Side-chain swaps in a minibinder against a bacterial PIN-family protein

The target is the putative PIN-family toxin component of a bacterial toxin-antitoxin system, or possibly one domain of it: MLVVLDSNVIVAALRSRQGASFELLRQLRDGRFTIAVSVPLALEYEAVLVRHASELGLGSSEAIGLVDYLCDVAQRQEIHFLWRPTLTDPRDEFILELAVAAGCDAIVTHNVRDFAGAHRFGVAVMTPAAFLQRLEEKK

The starting design is a 65-residue minibinder with three helices: MDKKFKKLFEKKYQKIADKFGGVSTSYEDLSEEEQEEAYNRFLANNPYEKLSEKQKEMLEEFLER

Computed backbone of the complex, before any changes:
């Protein structure tokens, strides 16, 4: 199963070891699913972690190291920036563009409403908890 | 000043693209439209002009690494 993780999942995973987002990163490490990344998404991951660094107790080396790890285990996808806006918030369009370009099964996000248009491209949208449940049902 | 921040963004983009090992097009080889779209998407999520001076410094230091 190939998915795109919204940046809010990465931040939530570092905020609490007891949440679904942290468990997702553990299952990613264990090879239970695959993520897609693009250069813009990796940039956003690093930027969002820096923006939340104080709250998360995170040094810049740790943020870069986490994103390097995510890029290393991911299906790395080139995008061509040809995407026409579909979503209410244009800041989220690059995530949908990546999911479509990579042929992802889903976008995993804490804010499902941000991606209401994704279904038109055959891309499911689900929370981390919902995705974990789906992984358990398949195994 | 905008030019300085944009240059930092361009360098960081390329550093990440290098990690993709040839899967991704280098920033300088993107079309002018693609370069502008990549930068504008980054600004939409990182609205530099609205950040405090401390936040601007942190983001600039991050982009320099």
């Amino acid at each position: 199963m190939l998915v795109v993780l919204d940046s809010n999942v990465i931040v939530a995973a570092l905020r609490s070891r007891q949440g679904a987002s942290f468990e997702l990163l553990r299952q990613l490490r264990d090879g239970r699913f695959t993520i897609a990344v693009s250069v813009p998404l990796a940039l956003e991951y690093e930027a969002v972690l820096v923006r939340h660094a104080s709250e998360l107790g995170l040094g810049s080396s740790e943020a870069i190291g986490l994103v390097d790890y995510l890029c290393d285990v991911a299906q790395r996808q080139e995008i061509h920036f040809l995407w026409r806006p579909t979503l209410t918030d244009p800041r989220d369009e690059f995530i949908l563009e990546l999911a479509v370009a990579a042929g992802c099964d889903a976008i995993v996000t804490h804010n499902v409403r941000d991606f209401a248009g994704a279904h038109r491209f055959g891309v499911a949208v689900m929370t981390p908890a919902a995705f974990l449940q789906r992984l358990e049902e398949k195994k | 000043m905008d030019k300085k921040f944009k240059k930092l963004f361009e360098k960081k983009y390329q550093k990440i693209a290098d990690k993709f090992g040839g899967v991704s097009t280098s920033y300088e080889d993107l079309s002018e439209e693609e370069q502008e779209e990549a930068y504008n998407r980054f600004l939409a999520n990182n609205p530099y002009e609205k950040l405090s001076e401390k936040q601007k410094e942190m983001l600039e230091e991050f982009l320099e690494r």

The site runs from an exposed nonpolar stretch of the target (Val39, Pro40, Leu43, Ala47 and Val50) to a loop carrying Ile79, Phe81 and Trp83. Charged target residues border it, among them Glu44, Glu46, Arg51, Asp68, Arg91 and Glu97. The binder lays helix 1 across target Val39 and Leu43, helix 2 along Phe81 and Arg91, and helix 3 near Val50.

All structures and outcomes here are computed predictions, with no binding measurements behind them. Each mutant is made from and compared with the template, meaning the best design so far. Swapped residues are always the binder's, and the partners they contact are always the target's.

The first mutant combines Asn45→Arg and Arg65→Phe. Asn45, in helix 2, rests against target Glu44 and Arg91 and hydrogen-bonds to the Arg91 backbone, while the terminal Arg65 hydrogen-bonds to Ser60 and Ser61. The predicted affinity conferred by the pair roughly equals that of the template, so neither is kept. Arg45 adds salt bridges to Glu44 and Asp92 and reaches Ser7, Arg51 and Phe94, and Phe65 lies against Ser60 and Ile64. The gains may be offset by the lost serine hydrogen bonds or the cost of taking charges out of water.

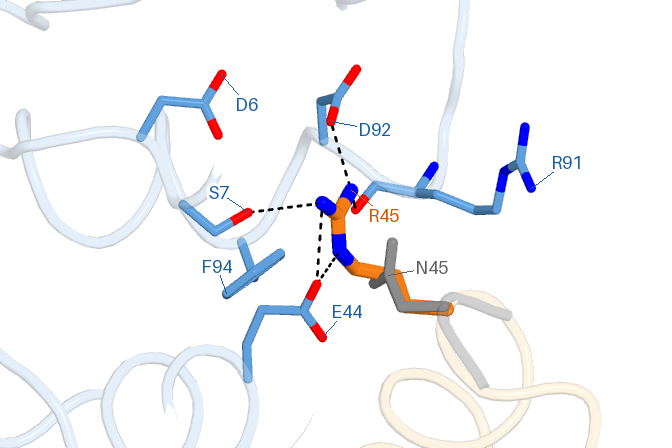
Asn45→Arg near target Glu44, Arg91, Asp92 and Phe94, with the old side chain gray, the new one orange and target residues blue. Each close-up shows one of several predicted models, with close polar atoms joined by dashes; only those that persist from model to model count as bonds in the text.

Ile16→Val shortens a helix 1 residue that touches target Val39, Ala42 and Leu43. With this swap, affinity is expected to stay put, and the template is unchanged. Valine loses Ala42 but still meets the other two, which suggests that the extra carbon contributes little.

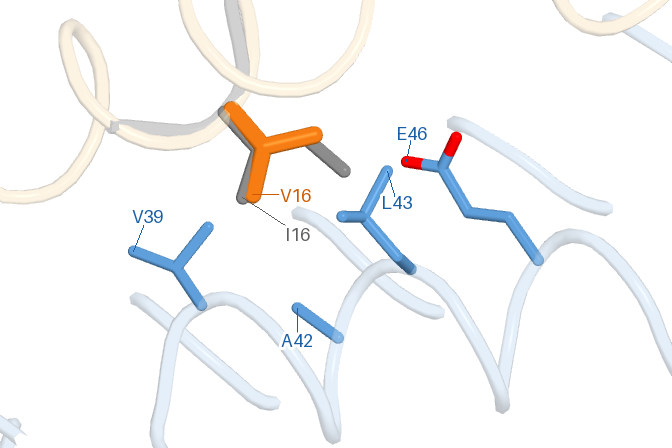
Ile16→Val beside target Val39, Ala42 and Leu43.

Lys12→Asn, Phe20→Tyr and Ala44→Pro come together. In helix 1, Lys12 touches target Leu43 and pairs with Glu46, and Phe20 sits among Val37, Ser38, Val39, Cys71 and Arg76. Ala44, in helix 2, meets Arg91. After these swaps, the binder is predicted to show a large loss in affinity, and the mutant is dropped. No reliable bound arrangement emerges, so contacts cannot explain the loss. A missing salt bridge, a buried hydroxyl and a helix disturbed by proline are all possible causes.

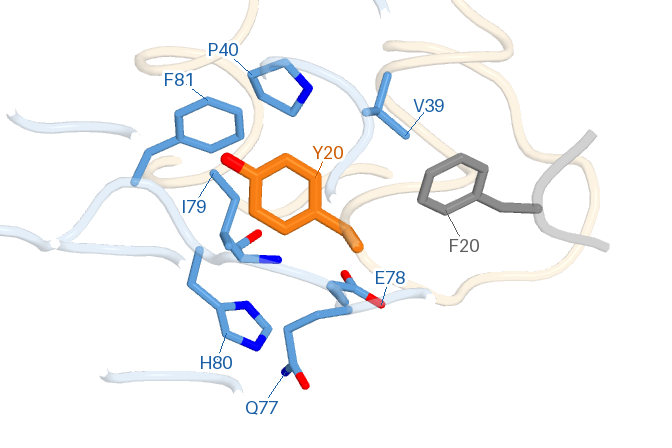
Phe20→Tyr laid onto the template's pose, with target Val39, Pro40, Ile79 and Phe81.

Arg65→Glu reverses the charge of the residue that hydrogen-bonds to target Ser60 and Ser61. The modelled affinity about matches that of the template, which stays. Glutamate bonds to Ser60 and touches Ile64. These partners are uncharged, which may be why either charge serves.

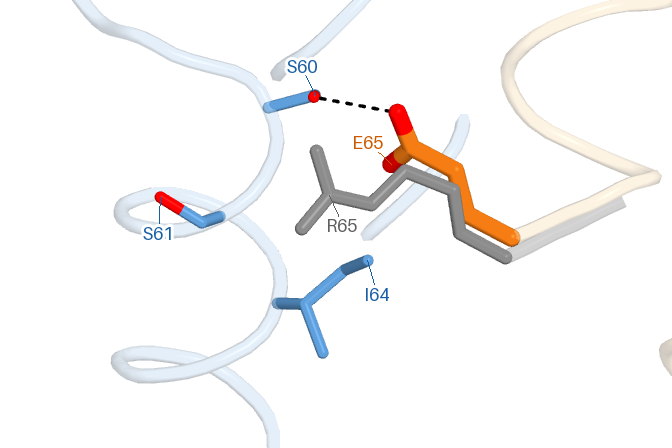
Arg65→Glu with target Ser60, Ser61 and Ile64.

Lys19→Arg and Phe62→Tyr alter a helix 1 residue paired with target Asp68 and a helix 3 ring lying on Glu46, Ala47 and Val50. Affinity is expected to hold about level, and neither swap is adopted. Arg19 bridges to both Asp68 and Asp72, while Tyr62 adds a hydrogen bond to Glu46 and contact with Ile64. The new polar bonds probably do little more than replace bonds to water.

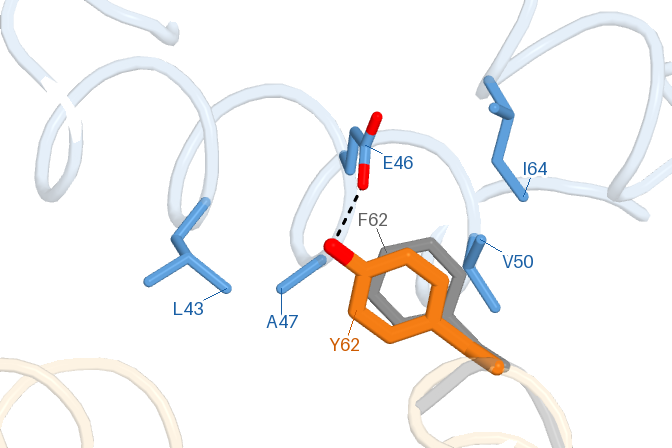
Phe62→Tyr among target Glu46, Ala47, Val50 and Ile64.

Lys19→Ser and Arg65→Leu replace the partners of target Asp68 and of Ser60 and Ser61. After both, the binder is predicted to show parity with the template, which is retained. Ser19 only grazes Arg76, and Leu65 leans on Ile64. Target Phe81 gains a backbone hydrogen bond from binder Arg41 and loses contact with binder Glu34. The Asp68 salt bridge appears dispensable here.

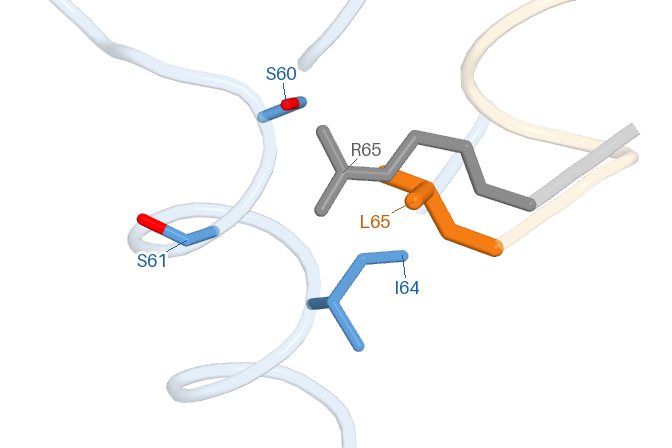
Arg65→Leu next to target Ser60, Ser61 and Ile64.

Ala38→Leu is combined with Asn45→Arg and Arg65→Phe. Ala38, in helix 2, touches only target Phe81, while Asn45 meets Glu44 and Arg91, and Arg65 meets Ser60 and Ser61. The predicted affinity conferred by the three exceeds that of the template, and this mutant takes its place. Leu38 reaches Pro40, Ile79 and Phe81, Arg45 pairs with Glu44 and touches Phe94, and Phe65 meets Ser61 and Ile64. Binder Leu30 also gains Ile79, and binder Glu33 and Glu37 gain Trp83. Since the other two swaps made no clear difference as a pair, leucine seems decisive in this setting, probably by filling nonpolar space that alanine leaves empty.

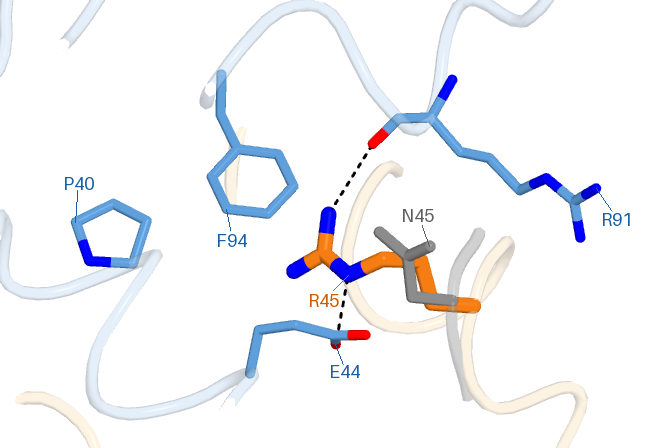
Asn45→Arg with target Pro40, Glu44, Arg91 and Phe94.

Arg41→Lys and Ala44→Tyr both fall in helix 2. Arg41 lies against target Phe81 and forms a salt bridge with Glu97, and Ala44 touches Arg91 and bonds to it through the binder backbone. With these swaps, affinity is expected to decrease, so they are set aside. Lys41 only skims Glu93, Phe94 and Glu97, and Tyr44 meets Arg91 without the hydrogen bond. Binder Glu33 and Glu37 leave Trp83, with Glu37 now near the like-charged Glu97. Lysine may lack the reach and flat end that let arginine serve a ring and an acid together.

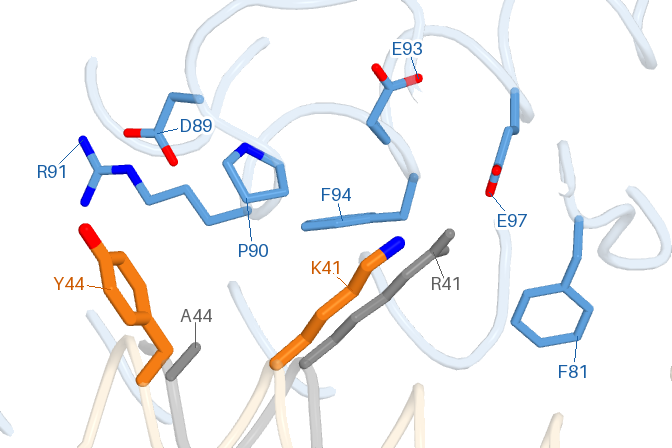
Arg41→Lys and Ala44→Tyr near target Phe81, Arg91, Phe94 and Glu97.

Leu38→Arg puts a charge where leucine touches target Pro40, Ile79 and Phe81. After this swap, the binder is predicted to lose affinity, and leucine stays. Arginine bonds to the Ile79 backbone but gives up the nonpolar contacts, and binder Leu30, Glu33 and Glu34 lose contacts with the same loop. The position appears to need hydrophobic character as well as size.

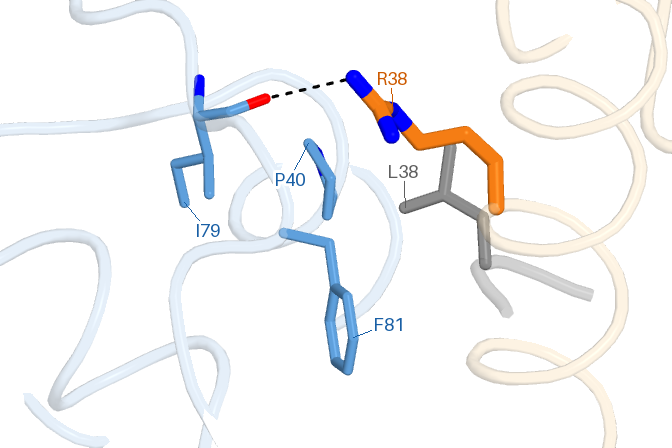
Leu38→Arg against target Pro40, Ile79 and Phe81.

Ala17→Phe, Val23→Arg and Asn46→Tyr form the next mutant. Ala17, in helix 1, just brushes target Val39. In the binder's loops, Val23 touches Arg76 and Gln77, and Asn46 hydrogen-bonds to Arg51. Affinity is expected to fall sharply, and the template stands. The mutant cannot be placed on the target with any certainty, leaving the cause open. The rings might crowd the interface, or Arg23 might repel target Arg76.

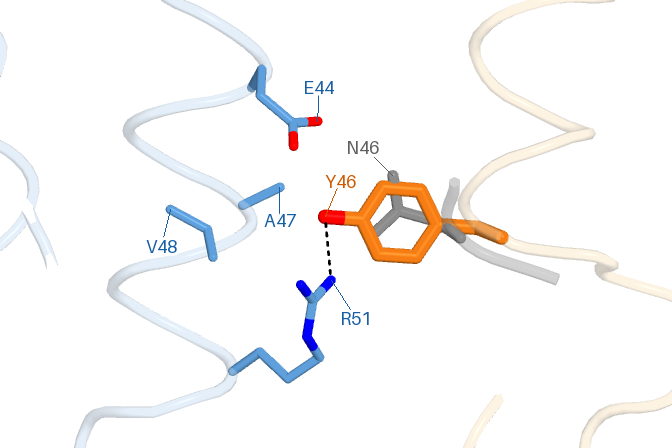
Asn46→Tyr with target Glu44, Ala47, Val48 and Arg51.

Glu37→Lys and Phe65→Gly change a helix 2 residue touching target Phe81 and Trp83 and the terminal ring touching Ser61 and Ile64. The computed affinity of this mutant trails that of the template, and it is dropped. Lys37 holds only Phe81, binder Glu33 also leaves Trp83, and Gly65 makes no lasting contact. Reduced nonpolar coverage at either spot could account for the loss.

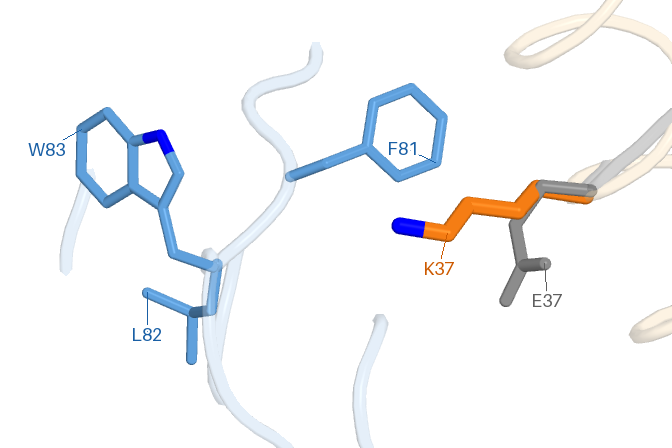
Glu37→Lys beside target Phe81, Leu82 and Trp83.

Lys12→Arg is paired with Arg45→Leu. Lys12 touches target Leu43 and bridges to Glu46, while Arg45 bridges to Glu44, bonds to the Arg91 backbone and touches Phe94. With this pair, affinity is expected to decline, so neither is kept. Arg12 retains only the salt bridge. Leu45 meets Glu44 and Ala47 and its backbone bonds to Arg51, but it loses Arg91 and Phe94, and binder Tyr13, Leu30 and Glu33 shed contacts too. A plausible cause is that leucine cannot make the side-chain polar bonds available to both asparagine and arginine.

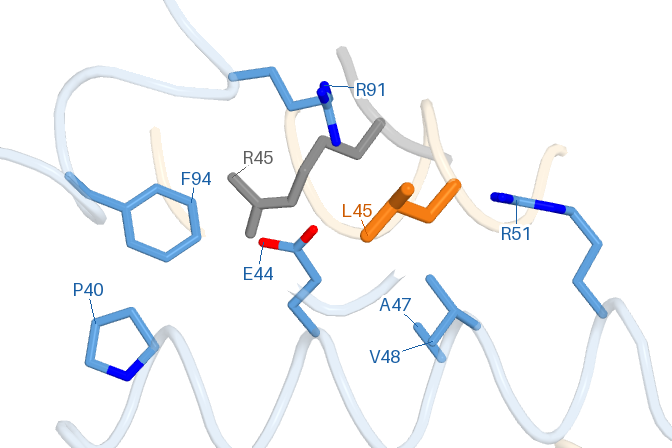
Arg45→Leu among target Glu44, Ala47, Arg51, Arg91 and Phe94.

Thr25→Ser, Arg41→Glu and Ala44→Asp are made together. Thr25, in the first loop, hydrogen-bonds to target Glu78 through both backbone and side chain. Arg41 engages Phe81 and Glu97, and Ala44 engages Arg91. After these swaps, the binder is predicted to show a loss in affinity, and the template remains. Ser25 keeps only the side-chain bond, and neither new acid settles on the target. Repulsion from target Glu93 and Glu97 may contribute, though no swap is tested alone.

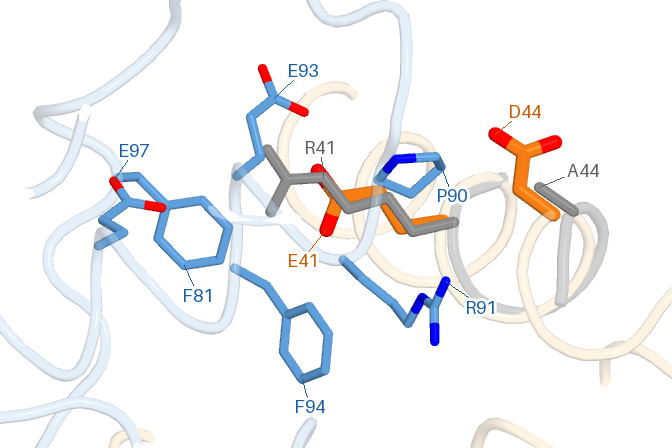
Arg41→Glu and Ala44→Asp with target Phe81, Arg91, Glu93 and Glu97.

Lys12→Arg is next combined with Ser24→Pro. Lys12 meets target Leu43 and Glu46, and the loop residue Ser24 lightly brushes Val39 and Glu78. The predicted affinity falls short of the template's, and the pair is discarded. Arg12 preserves lysine's contacts and Pro24 scarcely reaches Glu78, but binder Val23 leaves Arg76 and binder Thr25 loses its backbone bond to Glu78. Binder Arg45 also trades a hydrogen bond with Arg91 for one with Arg51. Proline's rigid backbone may be reshaping the loop.

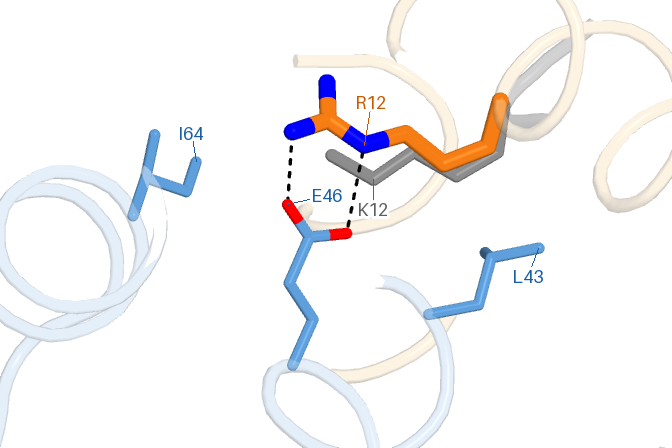
Lys12→Arg near target Leu43, Glu46 and Ile64.

Lys12→Arg is then combined with Phe62→Val. Lys12 meets target Leu43 and Glu46, and Phe62 lies on Glu46, Ala47 and Val50. With these swaps, affinity is expected to increase greatly, and the mutant becomes the template. Arg12 has the same partners as lysine. Val62 keeps Glu46 and Val50, gives up Ala47 and gains Ser60 and Ile64. Binder Arg45 and Leu51 pick up target Arg51, and binder Met58 reaches Gly59. The smaller side chain may let helix 3 settle closer, but neither swap is isolated, so the credit belongs to the pair.

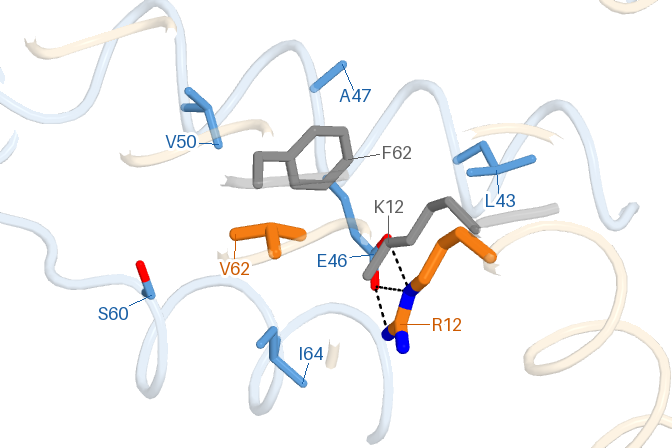
Phe62→Val and Lys12→Arg with target Leu43, Glu46, Val50, Ser60 and Ile64.

Ala17→Ile enlarges a helix 1 residue that hardly reaches target Val39. After this swap, the binder is predicted to show lower affinity than the template, so alanine stays. Ile17 does contact Val39, and binder Asn46 gains Ala47, but binder Leu30 loses Ile79 and binder Glu33 and Glu37 lose Trp83. The added bulk may nudge the binder away from that target loop.

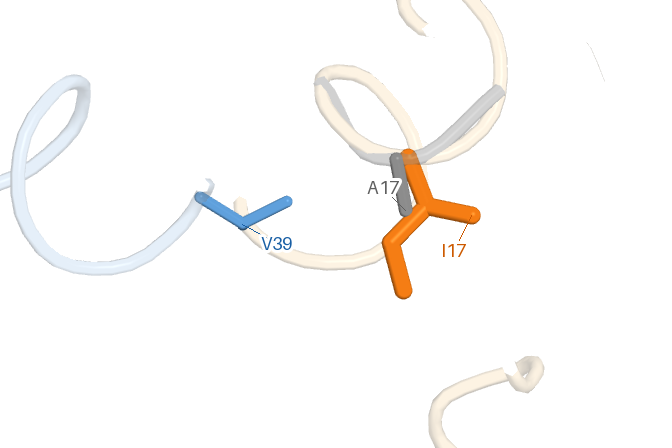
Ala17→Ile beside target Val39.

Ser24→Ala removes a hydroxyl from the loop residue that brushes target Val39 and Glu78. The predicted affinity conferred by this swap exceeds that of the template, and it is carried forward. Alanine makes the same faint contacts, so they do not explain the gain. An effect on the loop's preferred shape is one possibility.

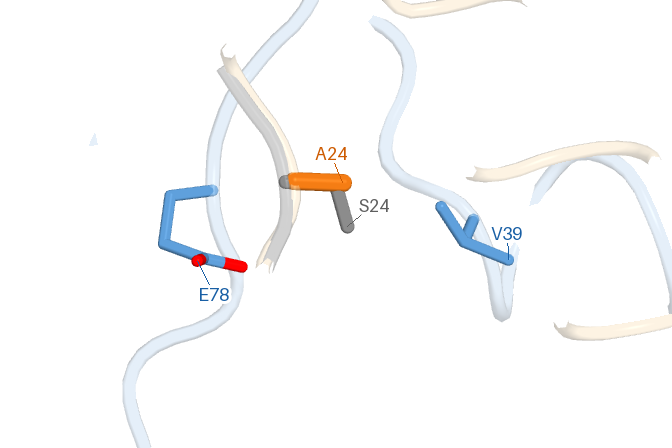
Ser24→Ala near target Val39 and Glu78.

Arg12→His, Arg41→Phe and Asn46→Arg replace three polar residues. Arg12 meets target Leu43 and Glu46, Arg41 meets Phe81 and Glu97, and Asn46 hydrogen-bonds to Glu44 and Arg51. Affinity is expected to drop steeply, and none is kept. His12 hydrogen-bonds to Glu46 but leaves Leu43, Phe41 touches Pro40, Phe81 and Phe94 but cannot pair with Glu97, and Arg46 turns to Leu43, Glu46 and Ala47. Binder Tyr13, Leu30 and Glu33 also lose contacts. The new interactions apparently fail to make up for the original polar network.

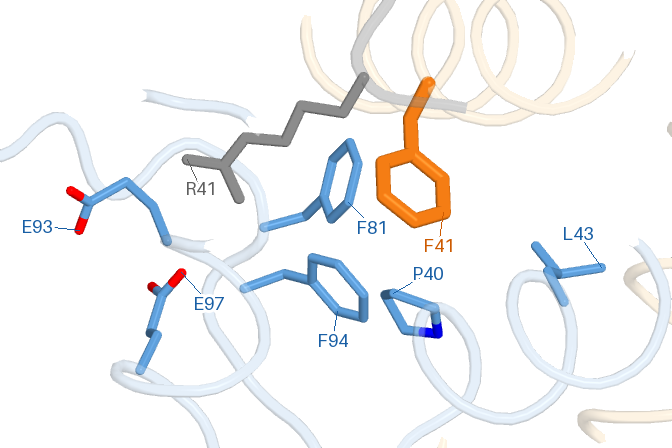
Arg41→Phe among target Pro40, Phe81, Phe94 and Glu97.

Ile16→Leu moves the branch point of the side chain touching target Val39, Ala42 and Leu43. After this swap, the binder is predicted to show about the same affinity as the template, which is retained. Leucine keeps Ala42 and Leu43, and binder Lys19 shifts its salt bridge from Asp68 to Asp72. As with valine, an aliphatic side chain that reaches Leu43 seems sufficient.

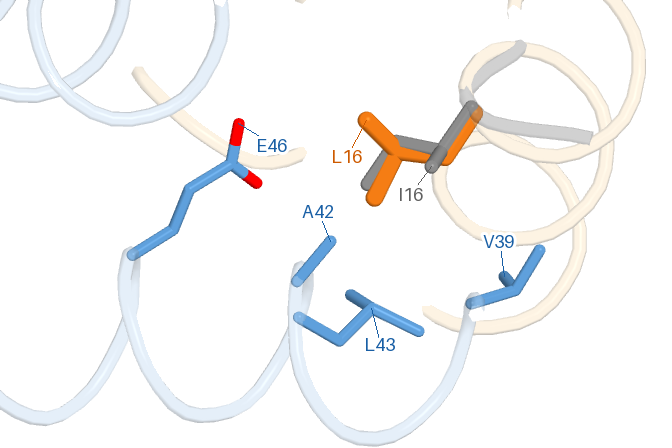
Ile16→Leu beside target Val39, Ala42 and Leu43.

The best design overall carries Lys12→Arg, Ser24→Ala, Ala38→Leu, Asn45→Arg, Phe62→Val and Arg65→Phe. Its interface is modelled with confidence, and its predicted affinity is far above that of the starting design.

Its sequence is: MDKKFKKLFEKRYQKIADKFGGVATSYEDLSEEEQEELYNRFLARNPYEKLSEKQKEMLEEVLEF

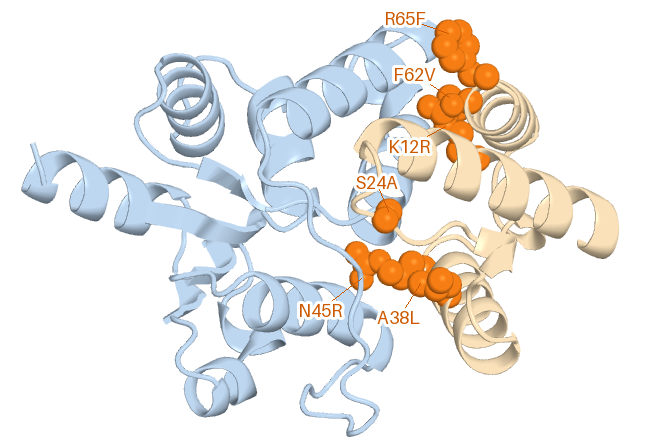
The whole final complex, with the target pale blue, the binder pale orange and the side chains that differ from the start as orange spheres.

The predictions favor a binder that covers the target's nonpolar surface with side chains of fitting size. Binder Phe9, Tyr13, Ile16 and Phe20 cover the area around target Val39 and Leu43, with valine or leucine also tolerated at 16. Position 38 favors leucine over alanine or arginine against target Pro40, Ile79 and Phe81. Valine at 62, facing target Val50 and Ile64, is favored together with arginine at 12, and alanine is preferred at loop position 24.

Around that core, the favored designs keep polar partners for the target's charges: a basic residue at 12 for Glu46, arginine at 41 for Glu97 and the Phe81 ring, arginine or asparagine at 45 for Glu44 and Arg91, and asparagine at 46 for Arg51. These preferences rest mostly on mutants with several swaps. Binder positions 19 and 65 look permissive, although glycine at 65 appears in a mutant with lower predicted affinity. The predictions argue against bulk at 17 and arginine at 38 and, less directly, against proline at 24 or 44, acids at 41 and 44, and changes that draw the binder away from target Ile79 and Trp83.